Client: The target is molybdopterin-guanine dinucleotide biosynthesis protein A from Alphaproteobacteria, possibly just one domain of it: MSTALASIDVGVVAERRDAANPWIDHVWTPSAVVHGAPAAEPWTIIHEDNGRAEFFVGLAKIELFASATAHYRDNLASGDPRVWVILRPTGVSPPFDLVAVTADPAEGEGYTQAGADLVDAVTMPASIIEFVAGFVAEHHVEREFFKRKRDRHPSDALSKRPRGDNDER

The starting binder is a nanobody: DVQLQESGGGLVQAGGSLRLSCAASGSFLSIFFAGWWRQAPGKEREFVARIIGDGNKELADSVKGRFTISIDSAENTLALQMNRLKPEDTAVYYCFALFSRRYWGQGTQVTVSS

A model of the two together, with the target as the first chain:
């Protein structure tokens, strides 16, 4: 059983826009993930203007696992660290369940393969960047040991030509 | 039990600047979502700007490049810097914040003369 080694509580904000398509009333997009959250009820409207609204969707935890530290590191190093928000349509009100929020790009992209979920990446806030970076620094182990062993063996074997013949070591 | 109070409104010439402030009172010191709405005479109340978390900001298209929103969490205040004001910016400006529910200030009048 995989167990998270750390977690951070986050609030999720999503945008609803009126759609140009006559068969769709609204287009929904996660717009922000923030450290902490208000005590407000999920799906409280924050503001609405000109066919656009933002909602406090609810609370989630970003869970971090030792097995995914390479993914977190690569996300942080990308120049544009992101957090994936996964919303599952309900067909009723509220329109989505908040399924997951993850700092692992591979986990986030995995949800797009399932079909129906709304998956989008938002900017990772500075406080969450700091939290994830600290986790990576503490738990990520590089595979330096195998590199040194491999460099010693293959290189030595290939360079064993005999000096006298120039054809063989 | 949260009260919001705006200040900084007034009369200004077109092209001028004003800075609005919103102070929170009561037992709440943390602002998670906060922003400004305005209502011009005869119009619906409209969104101006909001800030969430540790700096995610959005401004209405009509004020982008002219207005700046900021928060001083130590003083529990929200600010709206309004530059290059136009007569169309004339309105009552309302502070809002989201805690357990939405809270609104009483409003402050901004009048921009041509």
């Amino acid at each position: 059983m995989s167990t998270a080694l750390a977690s951070i509580d986050v609030g999720v904000v999503a945008e609803r826009r009126d759609a140009a398509n006559p068969w769709i009333d609204h287009v929904w997009t996660p717009s922000a993930v923030v450290h902490g959250a208000p005590a407000a009820e999920p799906w409280t409207i924050i503001h609405e203007d000109n066919g656009r609204a933002e909602f406090f969707v609810g609370l989630a935890k970003i869970e971090l696992f030792a097995s995914a530290t390479a993914h977190y590191r690569d996300n942080l190093a990308s120049g544009d660290p992101r957090v994936w928000v996964i919303l599952r349509p309900t067909g009723v009100s509220p329109p989505f369940d908040l399924v997951a929020v993850t700092a692992d790009p591979a986990e986030g992209e995995g949800y797009t393969q399932a079909g129906a979920d709304l998956v989008d990446a938002v900017t990772m806030p500075a406080s969450i960047i700091e939290f994830v970076a600290g986790f990576v620094a503490e738990h990520h182990v590089e595979r330096e040991f195998f590199k040194r062993k491999r460099d010693r063996h293959p290189s030595d074997a290939l360079s064993k030509r005999p000096r006298g013949d120039n054809d063989e070591r | 039990d949260v009260q919001l109070q705006e200040s900084g409104g007034g009369l200004v010439q077109a092209g001028g600047s004003l800075r609005l402030s919103c102070a929170a009172s009561g037992s709440f010191l943390s602002i998670f979502f906060a922003g400004w709405w305005r209502q011009a005479p005869g119009k619906e109340r409209e969104f101006v700007a909001r800030i969430i978390g540790d700096g995610n900001k959005e401004l209405a298209d009509s004020v982008k490049g002219r207005f700046t929103i900021s928060i001083d969490s130590a003083e529990n205040t929200l600010a709206l810097q309004m530059n290059r004001l136009k007569p169309e910016d004339t309105a009552v400006y309302y502070c809002f914040a989201l805690f357990s529910r939405r809270y609104w200030g009483q409003g402050t009048q901004v009048t921009v003369s041509s």

Where do they meet?

Consultant: Every structure here is a computed model, and every binding outcome is a prediction drawn from it, not a measurement. Numbering runs sequentially along each chain, with no antibody scheme.

The site centres on hydrophobic strand residues of the target, V13, A32, V34, I46 and F56, covered by binder F32 and F33 in CDR1 and I52 in CDR2. CDR3 meets the target loop around P38 and A40, while binder R50 and E58 form salt bridges with target E54 and R52, respectively.

Client: The first design combines F33Y, I52S and L98F, one mutation in each CDR. What happens?

Consultant: The modelled interface deteriorates sharply. In the parent sequence, our best design so far, F33 rests against target V13, I46 and F56, I52 against V13, A32 and V34, and L98 against P38 and A40. The variant cannot be placed reliably, so its contacts are unknown and no single mutation takes the blame.

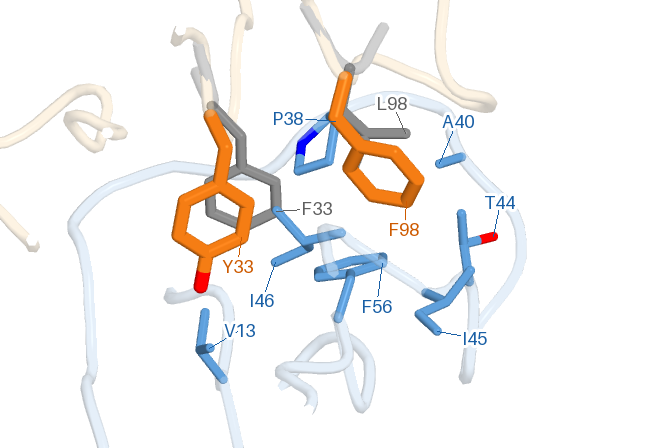
L98F and F33Y are overlaid on the parent pose, with old side chains gray, new ones orange and target residues, including V13, P38, I46 and F56, blue. Here and below, any dashes link polar atoms that lie close in one sampled model; some don't hold up in repeat predictions, and the text doesn't count them.

Client: What about R102K in CDR3?

Consultant: The modelled interface is essentially unchanged. Arginine only grazes target I45 and I46, whereas lysine hydrogen-bonds to the I45 backbone. The swap preserves a long, positive side chain, and the new bond brings no evident benefit, so the parent sequence stays.

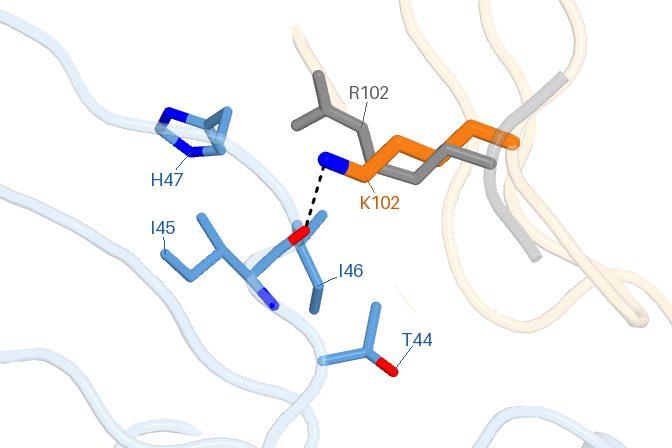
R102K is shown beside target T44, I45, I46 and H47.

Client: And F33Y together with R50K in CDR2 and R102L?

Consultant: This improves the modelled interface, and the design becomes the parent sequence. Y33 keeps target I46, gives up V13 and F56, and hydrogen-bonds to E54, which phenylalanine's side chain cannot do. K50, like arginine, pairs with target E54 while lying near the positive R52. L102 packs against target I46, which arginine only brushed. This design alone cannot apportion the credit.

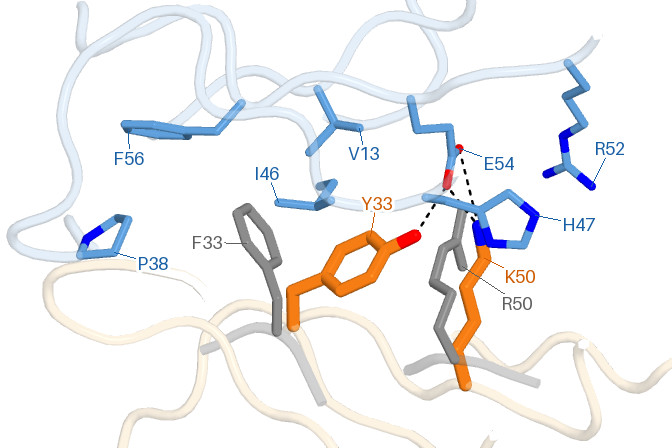
F33Y and R50K appear among target residues including I46, R52, E54 and F56.

Client: Suppose Y33F is made on its own.

Consultant: The modelled interface deteriorates greatly, so Y33 stays. Removing just the hydroxyl leaves no dependable pose, which suggests that its hydrogen bond to target E54 helps seat the ring beside I46. The starting binder does dock with F33, so the cost appears to depend on the surrounding sequence.

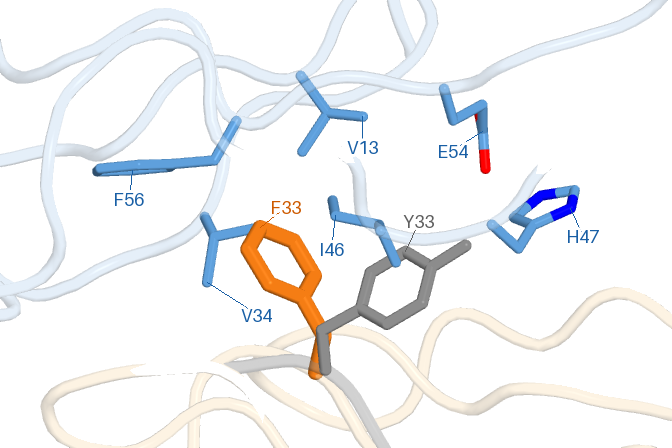
Y33F is shown with target V13, V34, I46, H47, E54 and F56.

Client: How does L98K in CDR3 fare?

Consultant: It brings a large deterioration of the modelled interface and is dropped. L98 lies against target P38, A40, I46 and F56, all nonpolar. The lysine variant has no trustworthy placement, but a plausible cause is the cost of burying a charge where no opposite charge compensates.

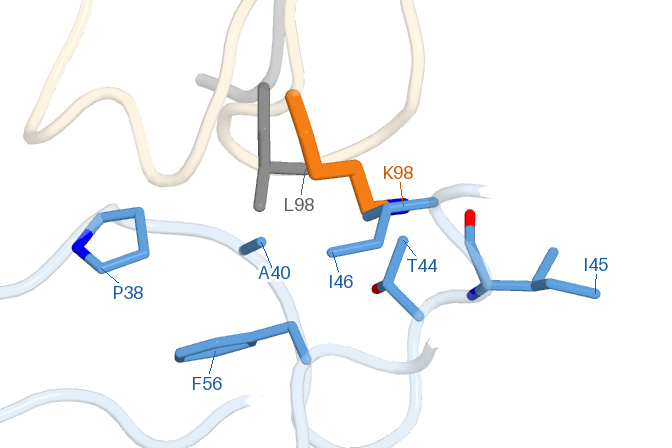
L98K is superimposed on the parent pose near target P38, A40, I46 and F56.

Client: What does L102R, restoring the original residue, do?

Consultant: The modelled interface improves. Leucine touches target I46, while arginine now lies along both I45 and I46, perhaps using its long hydrocarbon stem while its charge stays solvated. Elsewhere, binder F32 gains target A37 and binder F96 gains I46, though some framework packing against target H47 and D49 is lost. The new parent sequence is the start plus F33Y and R50K.

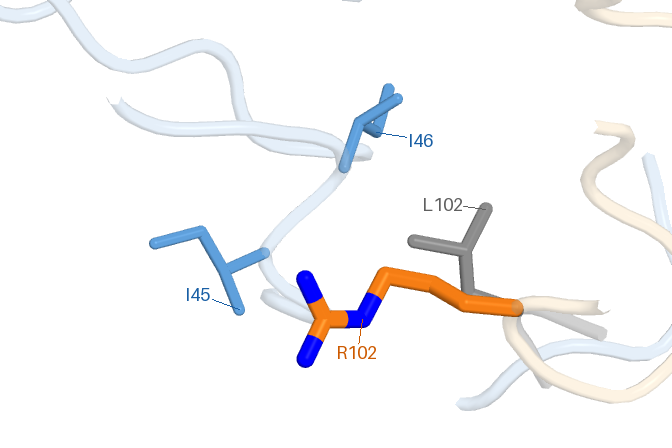
L102R is drawn next to target I45 and I46.

Client: And the reversion K50R?

Consultant: The modelled interface holds steady, and K50 is retained. Either side chain forms the salt bridge to target E54 and sits near the like charge of R52. This design differs from the start only by F33Y yet matches the improved parent sequence, which points to the tyrosine as the main source of the gain so far.

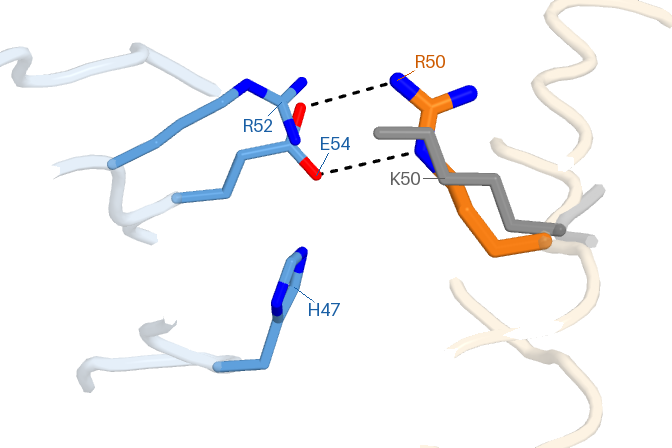
K50R is shown with target H47, R52 and E54.

Client: What comes of G53L in CDR2 with S100H and R102P in CDR3?

Consultant: The modelled interface deteriorates severely, and none is kept. In the parent sequence, G53 skims target V34, S100 skims A39 to E41, and R102 rests on I45 and I46. No reliable complex emerges for the variant. Proline may distort CDR3, or the larger side chains may crowd their loops, but these effects cannot be separated.

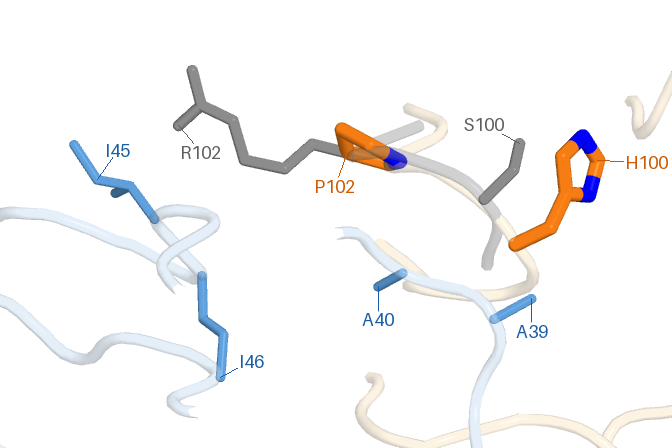
R102P and S100H appear beside target A39, A40, I45 and I46.

Client: How about I52F alone?

Consultant: Here the modelled interface deteriorates steeply, so I52 remains. Isoleucine contacts target A32, while the phenylalanine variant finds no convincing pose. Both are hydrophobic, so the difficulty is probably the ring's shape among these particular neighbours.

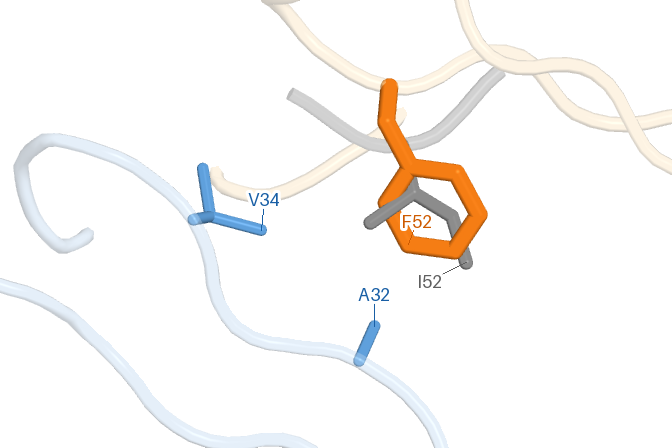
I52F is overlaid on the parent pose by target A32 and V34.

Client: What is the effect of G55E in CDR2?

Consultant: It improves the modelled interface and joins the parent sequence. Glycine has no persistent contact with the target, whereas glutamate reaches P125 and A126 and hydrogen-bonds to the A126 backbone. Binder D54 loses its bond to the backbone of target S127, but the added packing and new bond apparently outweigh that. No salt bridge appears, so reach and hydrogen bonding may matter more than charge.

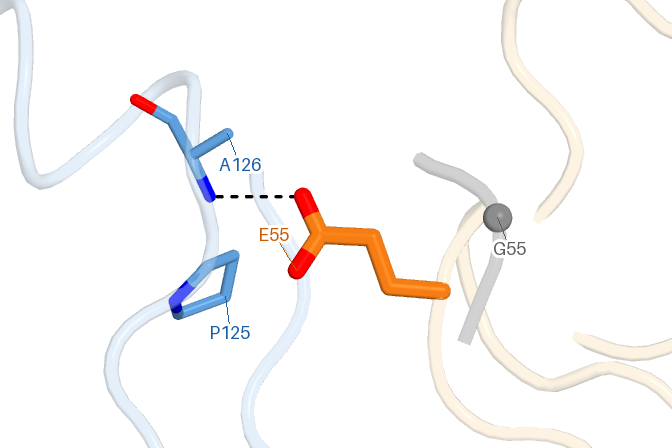
G55E is shown with target P125 and A126.

Client: Take Y33F and I52F together, with F99Y in CDR3.

Consultant: The modelled interface comes out about level, so the parent sequence stands. F33 loses the hydrogen bond to target E54 but spreads across V13, V34, P38, I46 and F56. F52 trades target A32 for V13, I46 and E54, while binder F32 withdraws from G11, V13 and V34. Y99 keeps the backbone bond to target A40. Y33F and I52F were each harmful alone in earlier parent sequences, so the rings seem to compensate by repacking together, although F99Y could contribute.

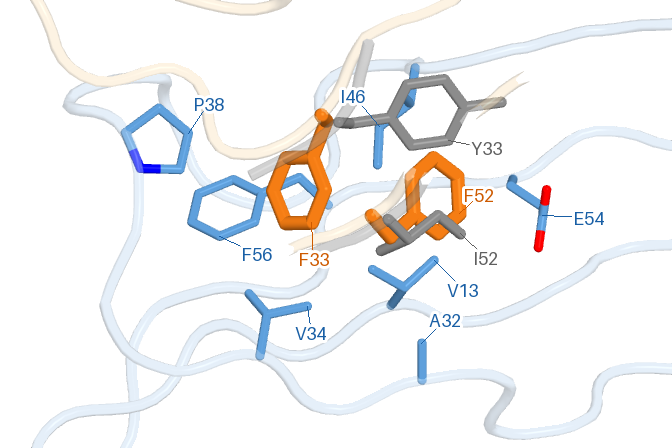
Y33F and I52F are drawn among target V13, A32, V34, P38, I46, E54 and F56.

Client: What if I52F comes with E58A in CDR2 and L98K?

Consultant: The modelled interface deteriorates drastically, and the design is set aside. It has no credible pose to inspect. Alanine cannot keep E58's salt bridge to target R52, and lysine puts a charge where L98 meets P38, A40 and I46. Since I52F and L98K have each done damage alone, the cost of E58A is unclear.

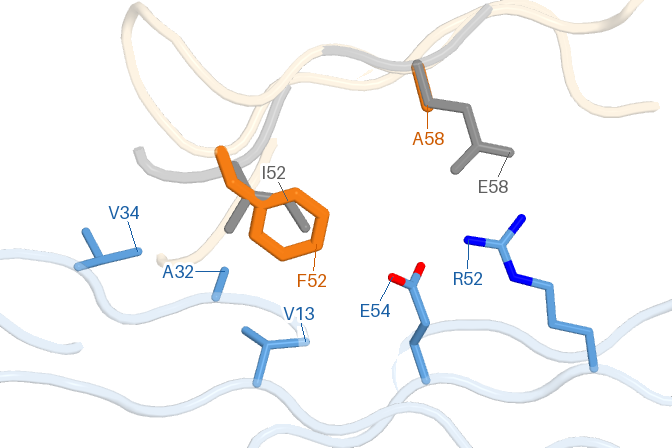
I52F and E58A are laid over the parent pose near target V13, A32, V34, R52 and E54.

Client: And F99L, S100K and R102K, all in CDR3?

Consultant: They leave the modelled interface much as it is and are not carried forward. L99 retains the bond to target A40, which runs between backbones and so need not depend on an aromatic side chain. K100 packs against target A39, which serine hardly reaches. K102 keeps target I46 and bonds to the I45 backbone. These extra contacts yield no clear predicted gain.

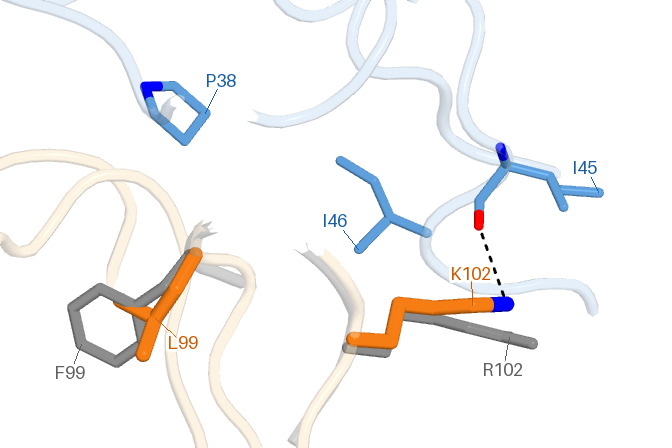
F99L and R102K are shown near target P38, I45 and I46.

Client: What follows from F32Y in CDR1, G53V in CDR2 and F96N in CDR3?

Consultant: A heavy deterioration of the modelled interface, so the parent sequence is kept. F32 spans target G11, V13, V34, A37, P38 and F56, but Y32 reaches only G36 and A37, perhaps because its hydroxyl suits that nonpolar surface poorly. V53 presses on target V34, while N96 loses the contact F96 makes with I46. Binder Y33 also loses its bond to target E54. Lost hydrophobic coverage is a likely cause, though no mutation is isolated.

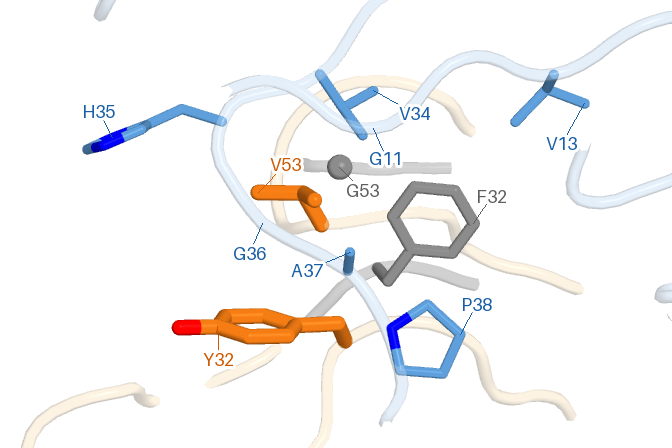
F32Y and G53V appear with target residues including V13, V34, G36, A37 and P38.

Client: How does I31V in CDR1 do alongside I52F and E58A?

Consultant: The modelled interface deteriorates by a wide margin, and none is adopted. I31 has no lasting target contact, whereas I52 touches target A32 and E58 pairs with R52. The variant's placement is too uncertain to read. The CDR2 mutations are the likelier culprits, but an indirect effect of V31 remains possible.

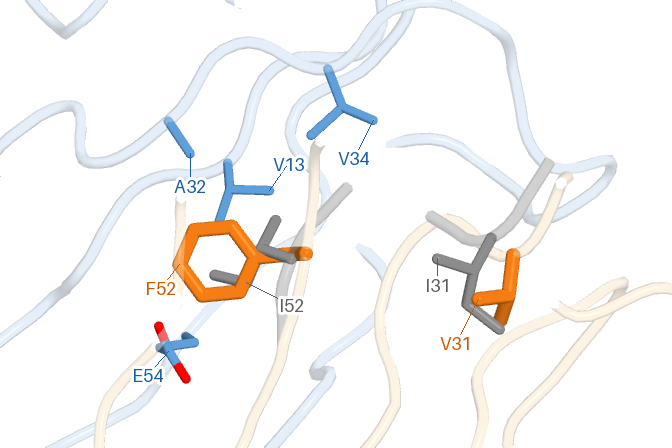
I52F and I31V are shown with target V13, A32, V34 and E54.

Client: And I52F by itself, now that E55 is present?

Consultant: The modelled interface deteriorates strongly, so isoleucine stays. This time there is a pose, with F52 touching target V34 as well as A32. Those contacts do not explain the loss, but they show that touching more of the target need not mean a better fit.

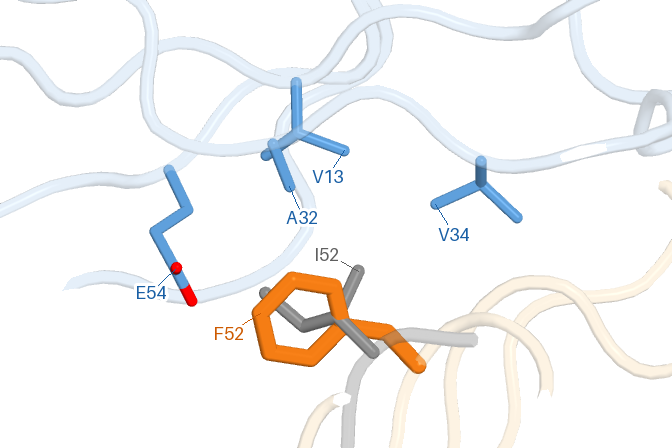
I52F is drawn beside target V13, A32, V34 and E54.

Client: What about Y33F by itself in this parent sequence?

Consultant: The modelled interface deteriorates, though less than with the earlier Y33F, and tyrosine is retained. F33 still meets target I46 and adds H47, but loses both the packing and the hydrogen bond with E54. That again suggests a useful role for the hydroxyl.

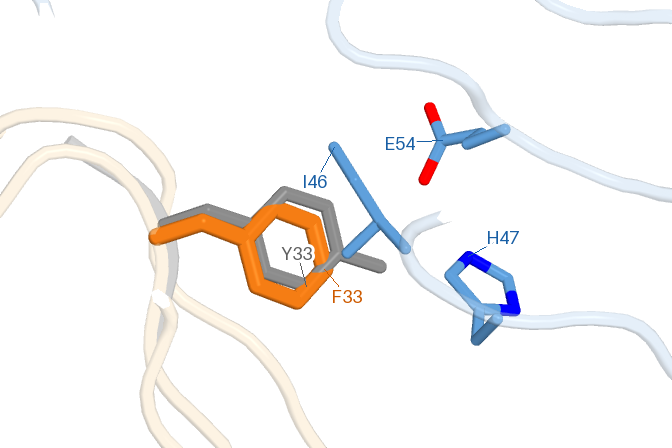
Y33F is shown next to target I46, H47 and E54.

Client: Which design is best overall?

Consultant: The one carrying F33Y, R50K and G55E, whose modelled interface is confidently placed and greatly improved over the start: DVQLQESGGGLVQAGGSLRLSCAASGSFLSIFYAGWWRQAPGKEREFVAKIIGDENKELADSVKGRFTISIDSAENTLALQMNRLKPEDTAVYYCFALFSRRYWGQGTQVTVSS

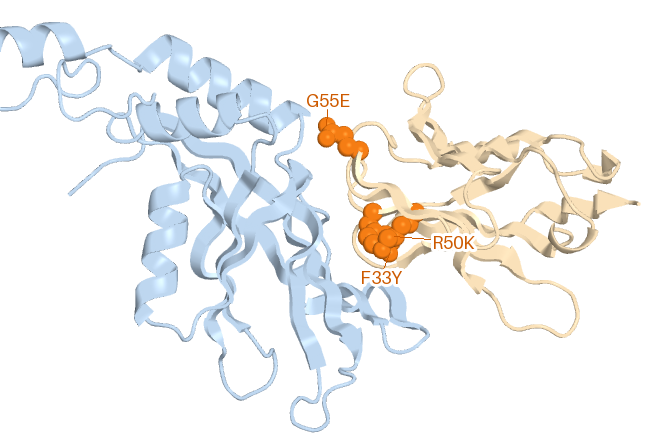
The whole final complex shows the target in pale blue and the binder in pale orange, with the side chains changed by F33Y, R50K and G55E as orange spheres.

Client: So what does this target want from a binder?

Consultant: The predictions favor a hydrophobic centre with polar anchors around it. Binder F32 covers the target patch around V13, V34 and F56, F96 meets I46, and L98 spans P38, A40 and I46. Tyrosine is preferred at binder position 33, where it can both pack on target I46 and bond to E54. In CDR2, they favor isoleucine at 52, either lysine or arginine at 50 facing target E54, and glutamate at 55 reaching P125 and A126. Binder E58 pairs with target R52 and seems worth keeping, although it is never changed alone.

Binder positions 99 and 100 tolerate some variation, and at 102 arginine does better than leucine and about as well as lysine. The predictions argue against lysine at 98, and against phenylalanine at 33 or 52 as a lone mutation. They also suggest caution with added polarity at 32 or 96, bulk at 53 and proline at 102, though that evidence comes only from combined mutations.